How can a small helical protein cover a surface where aromatic rings lie among charged groups? On the target, sarcosine oxidase subunit gamma from Alphaproteobacteria, the site mixes tyrosines, a tryptophan and a phenylalanine with acids and arginines, whose charges are costly to bury without partners. All structures and outcomes here are computed rather than measured, with each change judged by how a prediction model scores the interface.

Target sequence: MELEKMVFNLTSDKIKSETAINNRIAYDTGNQDEKHEIIIQDAGLVNIYNLRGSQRSSTFRKFFQLSLNVEVPNKACTFSSNDKTFVLQTSPDEWMILSNYNEIHQQVIELEKKLTKVHFAINNLSDQYQVIYISGEKSRFVLSKGCSIDLDPSVFGPKICAQTTLALTDITIFCTAKNSFTVICRNSYANYLVDWLEDASFDCSYKFLKS

Starting minibinder, 63 residues: SREERIRELEDLLMLIQARAADLREEMAAVDGIDPAKYEFDKRLLDRVEKAIRETKAELAALR

The predicted pose of the binder on its target:
Amino acid sequence: MELEKMVFNLTSDKIKSETAINNRIAYDTGNQDEKHEIIIQDAGLVNIYNLRGSQRSSTFRKFFQLSLNVEVPNKACTFSSNDKTFVLQTSPDEWMILSNYNEIHQQVIELEKKLTKVHFAINNLSDQYQVIYISGEKSRFVLSKGCSIDLDPSVFGPKICAQTTLALTDITIFCTAKNSFTVICRNSYANYLVDWLEDASFDCSYKFLKS
Amino acid sequence: SREERIRELEDLLMLIQARAADLREEMAAVDGIDPAKYEFDKRLLDRVEKAIRETKAELAALR
């Protein structure tokens, strides 16, 4: 397991062993007896790939679905998932793939072998991005203070994703449950964004969790 | 590339400097009025100012 992780991560100048926000300490502003209104969590090391290919190619979509064992979204701003992997369609011919499980690396290698006769591009983005979980009944309230899209549940609910801004920083965001979100941002902005979320939550019971 | 990294850090520096200025204004507004909010903002400002120093140092090393 550790050797396989090391081998698959050797494509960068530096092997990533901790997240951009790993040095933050756990923080809690709520009363011991109260449920927290918003929880921000470092997701830890998450495998992230960007995949481009023609959504009109049945061969591309078939091998994509078979190799990752997940339904491929066919509508931009939606995502599909299984128990290990999320697949977001971020634009008509572009997908973002997230998995906490290192088997994704071998699945990508197998996909590349099968796509020899179709145009595609796949890039490992794991070393460039921070993943943050945001949950709680005030999640939309806090996010709406700086998010440039409408987060009302009627238009941004489960199975919906978007590429947008939060606090003037580019993010990818997707909704996994009524009050649960995953936010992806570039590592350089991650501490700024968590600091912004903490400040935006000053009037809420707030908790920050390490991975 | 080096040029892309420099631009990214320059954009970040502008953003966190603006954030620090906003925090200083907020702290001044609550100073002597809301001690808990003042101390909350002060701890946040300390982290932002550290980030400013680190960003400037990295930019200096790249330029």
């Amino acid at each position: 397991m550790e050797l396989e992780k090391m081998v698959f991560n050797l494509t960068s100048d530096k092997i990533k062993s901790e997240t951009a926000i790993n040095n933050r300490i756990a923080y809690d502003t709520g009363n011991q007896d109260e449920k927290h209104e918003i929880i921000i969590q470092d997701a830890g090391l998450v495998n992230i790939y960007n995949l481009r290919g023609s959504q009109r190619s049945s061969t591309f979509r078939k091998f994509f679905q078979l190799s990752l064992n997940v339904e491929v979204p066919n509508k931009a701003c939606t995502f599909s998932s299984n128990d290990k992997t999320f697949v977001l369609q971020t634009s008509p011919d572009e997908w973002m793939i997230l998995s906490n499980y290192n088997e994704i690396h071998q699945q990508v290698i197998e996909l590349e072998k099968k796509l020899t006769k179709v145009h595609f591009a796949i890039n490992n983005l794991s070393d460039q991005y921070q993943v943050i979980y945001i949950s709680g009944e005030k999640s939309r309230f806090v996010l709406s203070k700086g998010c440039s899209i409408d987060l009302d549940p009627s238009v941004f609910g489960p199975k919906i994703c978007a590429q947008t801004t939060l606090a003037l920083t580019d993010i990818t965001i997707f909704c996994t449950a009524k009050n649960s979100f995953t936010v992806i941002c570039r590592n350089s902005y991650a501490n700024y964004l968590v600091d912004w979320l903490e400040d935006a939550s000053f009037d809420c019971s707030y908790k920050f969790l390490k991975s | 590339s080096r040029e892309e990294r420099i631009r990214e850090l320059e954009d970040l520096l502008m953003l966190i400097q603006a954030r620090a200025a906003d925090l200083r204004e907020e702290m001044a507004a609550v100073d002597g009025i809301d001690p808990a909010k003042y101390e909350f903002d002060k701890r946040l400002l300390d982290r932002v100012e550290k980030a400013i120093r680190e960003t400037k140092a990295e930019l200096a090393a790249l330029r």

Each step alters the current lead, initially this starting design. Residues belong to the binder unless identified as the target's.

## Step 1

What does L15M+F40M+L44E do?

Result: The variant is far inferior by the score and is dropped, with no reliable pose. In the lead, Leu15 rests against target Leu168, Tyr189 and Tyr192, Phe40 against target Phe202, and Leu44 against target Asp195 and Asp199. A glutamate beside those acids may be repelled, though its effect is not isolated.

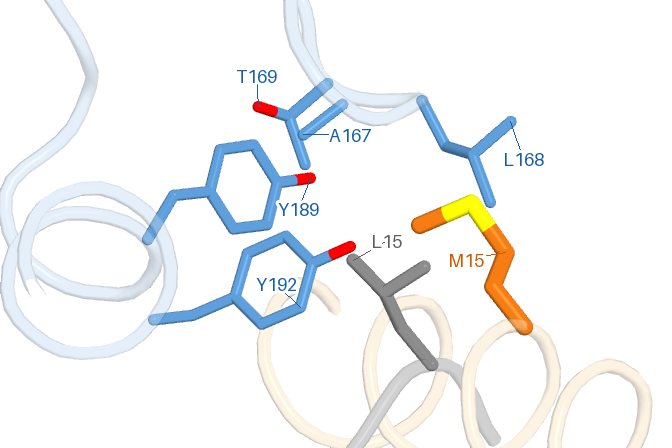
L15M near target Leu168, Tyr189 and Tyr192, with the old side chain gray, the new one orange and target residues blue. In every panel, a dashed line is a polar contact in that particular model; the text counts only contacts that most of the models share.

## Step 2

How does E8S+R19K fare?

Result: By the score it is greatly inferior, and its placement is uncertain. On helix 1, Glu8 normally pairs with target Arg186 and hydrogen-bonds to target Ser188, while Arg19 pairs with target Asp199. Serine lacks glutamate's charge and reach, and lysine offers fewer hydrogen bonds than arginine; either could matter.

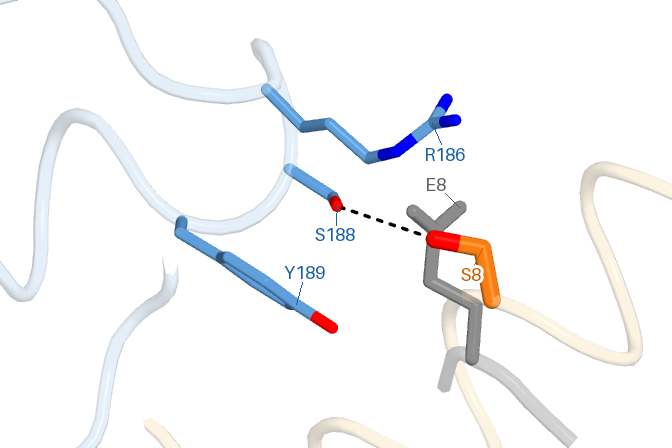
E8S beside target Arg186, Ser188 and Tyr189.

## Step 3

What follows from L12F+R19L?

Result: The design is much inferior by the score, with no dependable complex predicted. Phenylalanine may fit poorly where Leu12 meets target Tyr189, and leucine cannot reproduce the salt bridge from Arg19 to target Asp199.

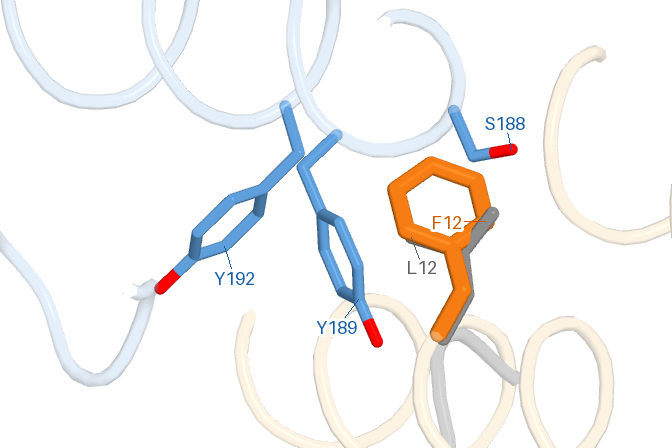
L12F laid onto the earlier pose, near target Ser188, Tyr189 and Tyr192.

## Step 4

How does L15W+F40K+R47K compare with the current lead?

Result: It is far inferior by the score and cannot be placed reliably. Tryptophan may crowd the hydrophobic patch that Leu15 occupies, and Lys40 offers no ring to target Phe202. Lys47 keeps its charge but may not match arginine's bridges to target Asp195 and Glu198.

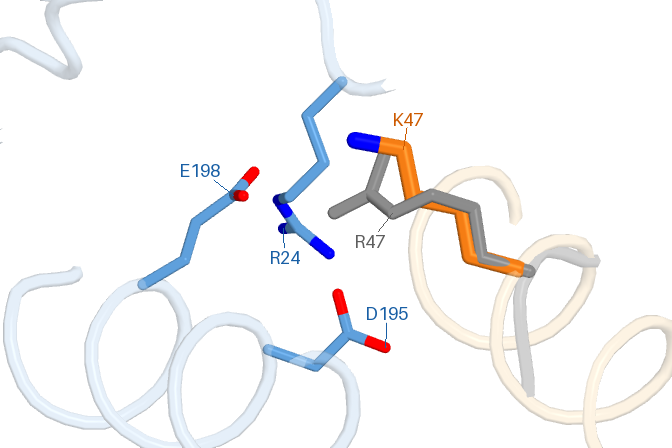
R47K laid onto the earlier pose, near target Arg24, Asp195 and Glu198.

## Step 5

What is the effect of E8L+R43E+R47K?

Result: The variant is markedly inferior by the score, its pose unresolved. Leu8 cannot form a salt bridge with target Arg186. Arg43 only grazes target Tyr27, but reversing its charge near an acidic surface may also hurt, as may shortening Arg47.

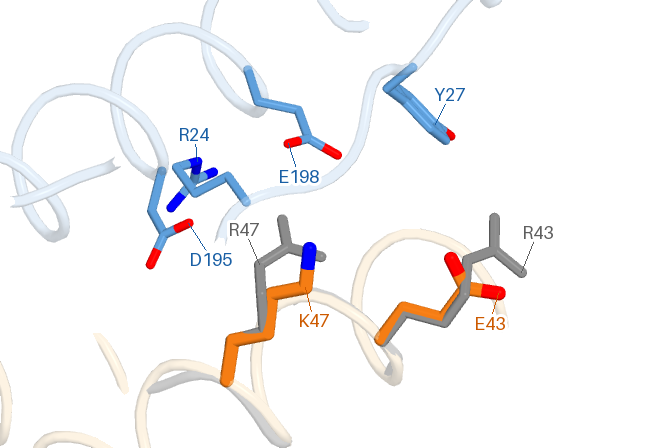
R47K and R43E laid onto the earlier pose, near target Arg24, Tyr27, Asp195 and Glu198.

## Step 6

What happens with F40H+L44I?

Result: Far superior by the score, this becomes the current lead. On helix 2, Phe40 lies against target Glu198, Asp199 and Phe202; His40 keeps the Phe202 contact and adds packing and a hydrogen bond with target Tyr206. Ile44 retains leucine's contacts with target Asp195 and Asp199 and adds Glu198. A polar ring plausibly suits this mixed surface, although the two substitutions are not tested separately.

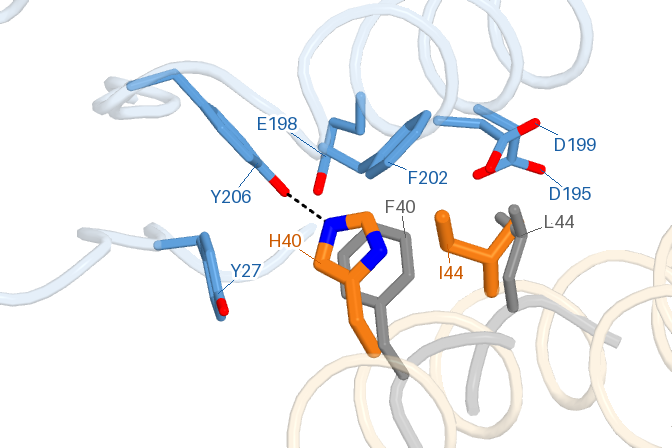
F40H and L44I among target Asp195, Glu198, Asp199, Phe202 and Tyr206.

## Step 7

How does R43M+R47Y fare?

Result: It is inferior by a wide margin in the score and yields no trustworthy pose. In the current lead, Arg43 pairs with target Glu198 and hydrogen-bonds to target Tyr206, while Arg47 bridges target Asp195 and Glu198. Removing both positive charges probably leaves those acids poorly compensated.

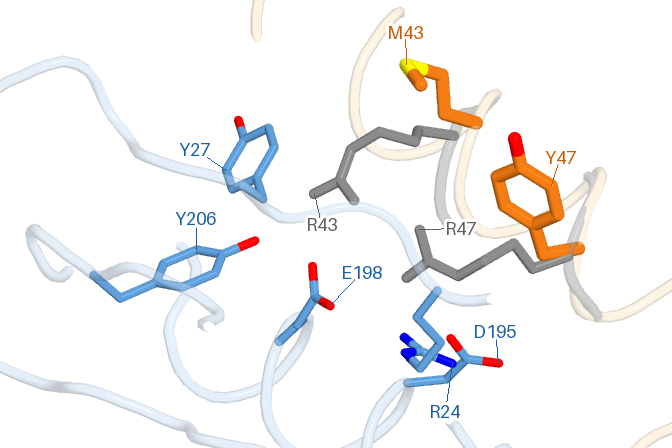
R43M and R47Y laid onto the earlier pose, near target Tyr27, Asp195, Glu198 and Tyr206.

## Step 8

What does A21P do?

Result: The design is about level by the score and is not kept. Neither alanine nor proline at this helix 1 position touches the target steadily. Elsewhere, Arg19 gains packing with target Tyr192 and His40 with target Tyr27, while Lys37 loses its salt bridge to target Asp199.

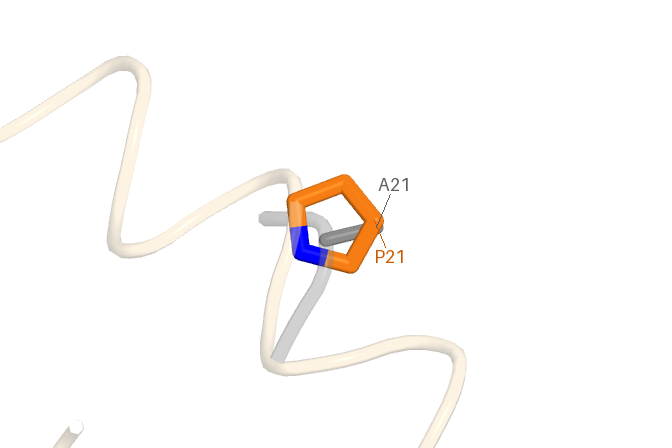
A21P, with no target residue close enough to draw.

## Step 9

What follows from E8W+L12S+R19K?

Result: The score rates it far inferior, and no convincing pose emerges. Tryptophan cannot replace the charge pairing of Glu8 with target Arg186, and serine offers target Tyr189 less nonpolar surface than Leu12. Lys19 may also pair differently with target Asp199.

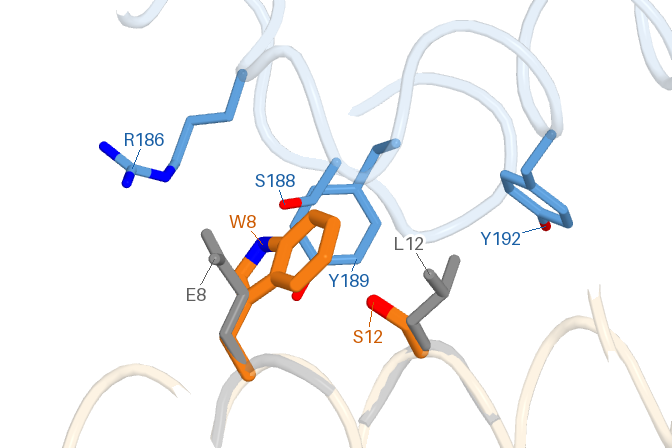
E8W and L12S laid onto the earlier pose, near target Arg186, Ser188, Tyr189 and Tyr192.

## Step 10

What is the effect of D11H+Q17E+R19W?

Result: It is superior by the score, and all three substitutions carry forward. Trp19 trades arginine's salt bridge with target Asp199 for packing across target Tyr192, Asp195, Trp196 and Asp199. His11 packs against and hydrogen-bonds to target Tyr189, which Asp11 only brushes. Position 17 has no steady contact either way, and Glu4 gains a bridge to target Arg186. Fuller coverage of the aromatic residues may explain the joint gain.

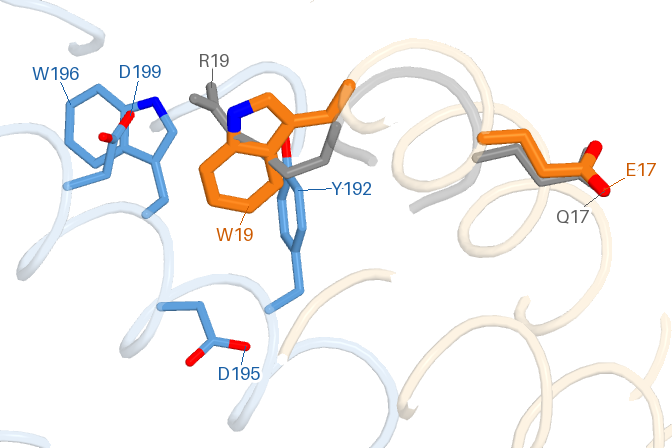
R19W and Q17E, with target Tyr192, Asp195, Trp196 and Asp199.

## Step 11

How does E4K+L15F compare with the current lead?

Result: Much inferior by the score, it is set aside. Lys4 turns a salt bridge with target Arg186 into a meeting of like charges. Phe15 keeps leucine's contact with target Leu168 but loses target Tyr192. Repulsion and poorer fit may both contribute.

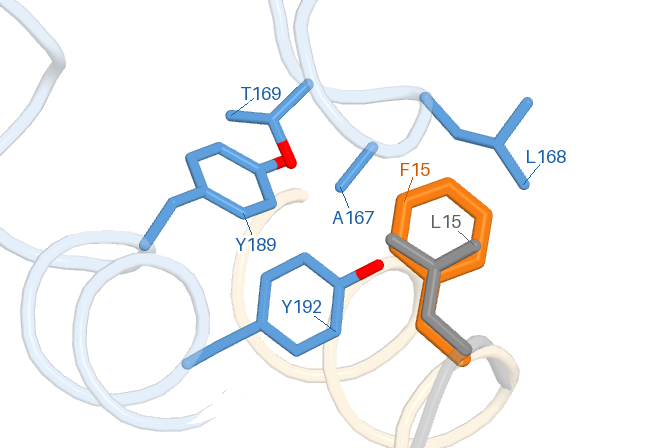
L15F near target Leu168, Tyr189 and Tyr192.

## Step 12

What happens with E8F+A36I?

Result: The pair is greatly inferior by the score. Phe8 still lies against target Arg186 and Tyr189, but the salt bridge and the hydrogen bond to target Ser188 disappear. Ile36 loses alanine's faint contact with target Phe202. The missing polar bonds seem the likelier cause, though this is not isolated.

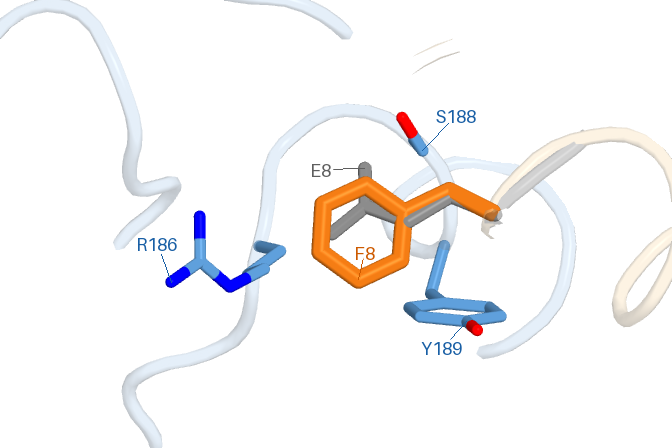
E8F beside target Arg186, Ser188 and Tyr189.

## Step 13

How does R5K+L12F+K37Y fare?

Result: By the score it is far inferior, with no reliable placement. The substitutions alter Arg5, which hydrogen-bonds to target Ser188; Leu12, which spans target Tyr189 and Tyr192; and Lys37, which rests on target Phe202. A rigid ring may fit badly at position 12, but the other changes prevent a firm conclusion.

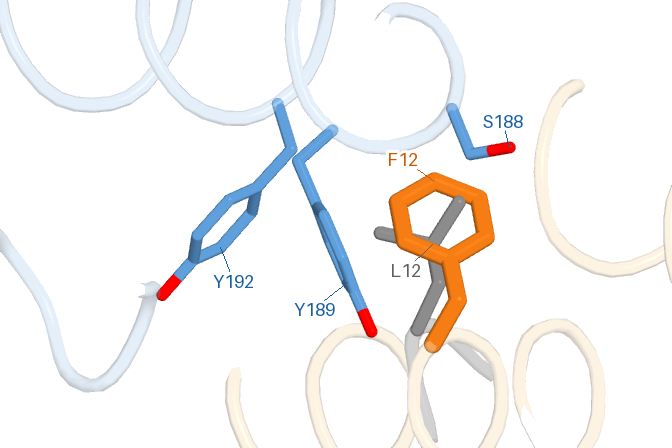
L12F near target Ser188, Tyr189 and Tyr192.

## Step 14

What does R5A+L9W do?

Result: The variant is roughly equal by the score, so the current lead stays. Ala5 gives up the hydrogen bond to target Ser188, while Trp9 packs against that serine, which Leu9 scarcely reaches. Glu8 gains a backbone hydrogen bond with target Tyr189, and Glu4 loses its bridge to target Arg186. These changes may cancel.

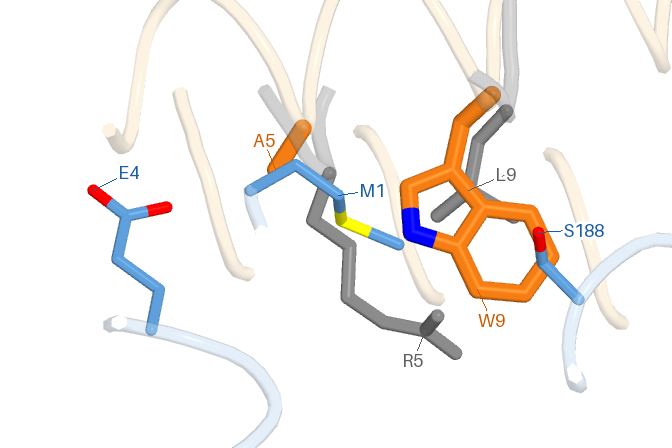
L9W and R5A near target Met1, Glu4 and Ser188.

## Step 15

What follows from L12M+W19K?

Result: It proves heavily inferior by the score, and its pose is uncertain. Lysine lacks the broad ring that Trp19 lays against target Tyr192 and Trp196, while flexible methionine may cover the target's two tyrosines less snugly than Leu12.

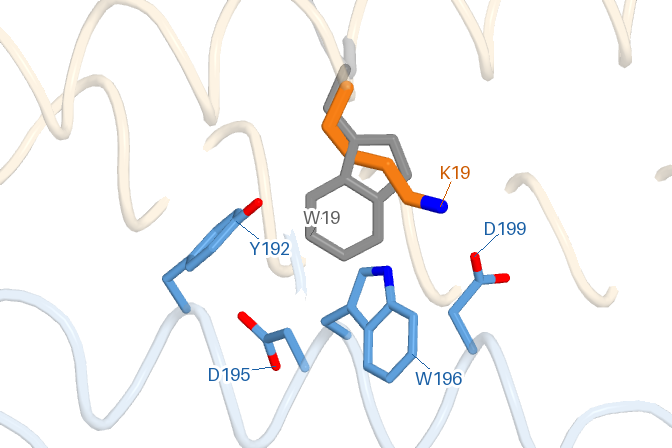
W19K laid onto the earlier pose, near target Tyr192, Asp195, Trp196 and Asp199.

## Step 16

What does A21P do in the current lead?

Result: This time it is superior by the score and is kept. Position 21 still has no steady target contact. Glu8 regains packing with target Ser188 and Leu15 with target Tyr189, but Glu26 approaches the like-charged target Asp199, and His40 loses a hydrogen bond to that acid. Proline can bend a helix and may shift its fit, yet the contacts do not clearly explain the gain.

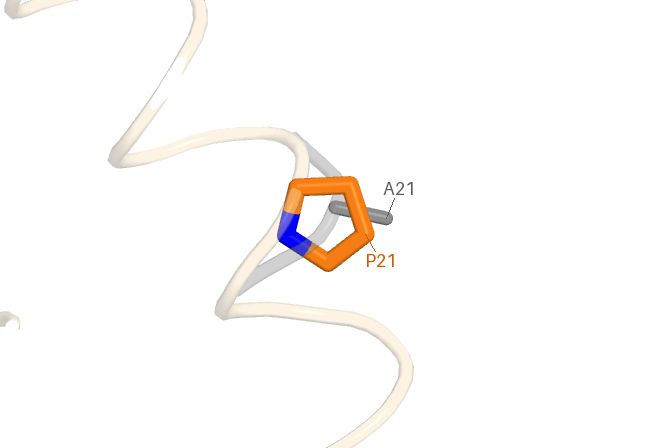
A21P, with no target residue near enough to show.

## Step 17

What is the effect of L9S+L12A?

Result: The design is far inferior by the score and is dropped. Ser9, like leucine, only skims target Ser188, while Ala12 keeps target Tyr189 but loses Tyr192. Arg5 and Glu8 both lose their hydrogen bonds to target Ser188. Smaller side chains may loosen helix 1, outweighing new contacts from His40, Arg43 and Val48.

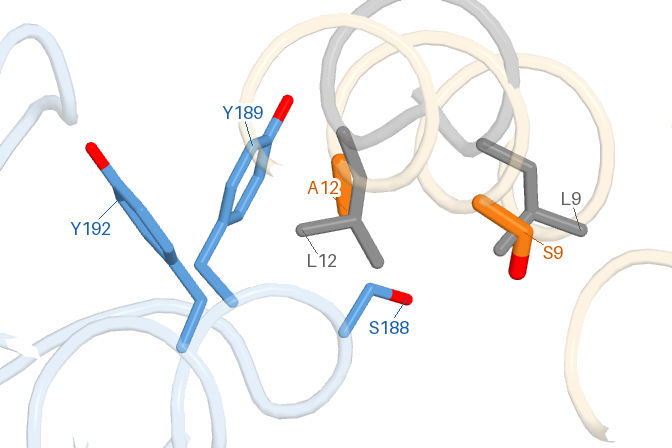
L12A and L9S near target Ser188, Tyr189 and Tyr192.

## What the target wants

The best design comes from step 16, carries D11H+Q17E+R19W+A21P+F40H+L44I, and is far superior to the start by the score, with a confidently predicted interface.

Final sequence: SREERIRELEHLLMLIEAWAPDLREEMAAVDGIDPAKYEHDKRILDRVEKAIRETKAELAALR

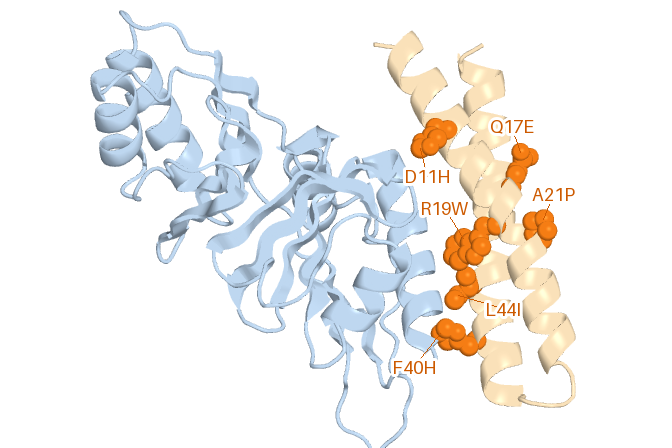
The final complex, with the target pale blue, the binder pale orange and side chains that differ from the start as orange spheres.

On helix 1, the predictions favor glutamate at 8 for target Arg186 and Ser188, leucines at 12 and 15 over target Tyr189 and Tyr192, a hydrogen-bonding histidine at 11, and a broad tryptophan at 19 reaching target Trp196. On helix 2, they favor histidine at 40 beside target Phe202 and Tyr206, isoleucine at 44, and arginines at 43 and 47 facing the target's acids. Proline at 21 helps in only one of two backgrounds, so it is no general rule.

Because most substitutions come in groups, these preferences remain inferences. For predicted binding, avoid removing the acid at 8, placing a positive charge at 4 or an acid at 44, resizing the leucines at 12 and 15, putting lysine at 19, or stripping the positive charges from 43 and 47.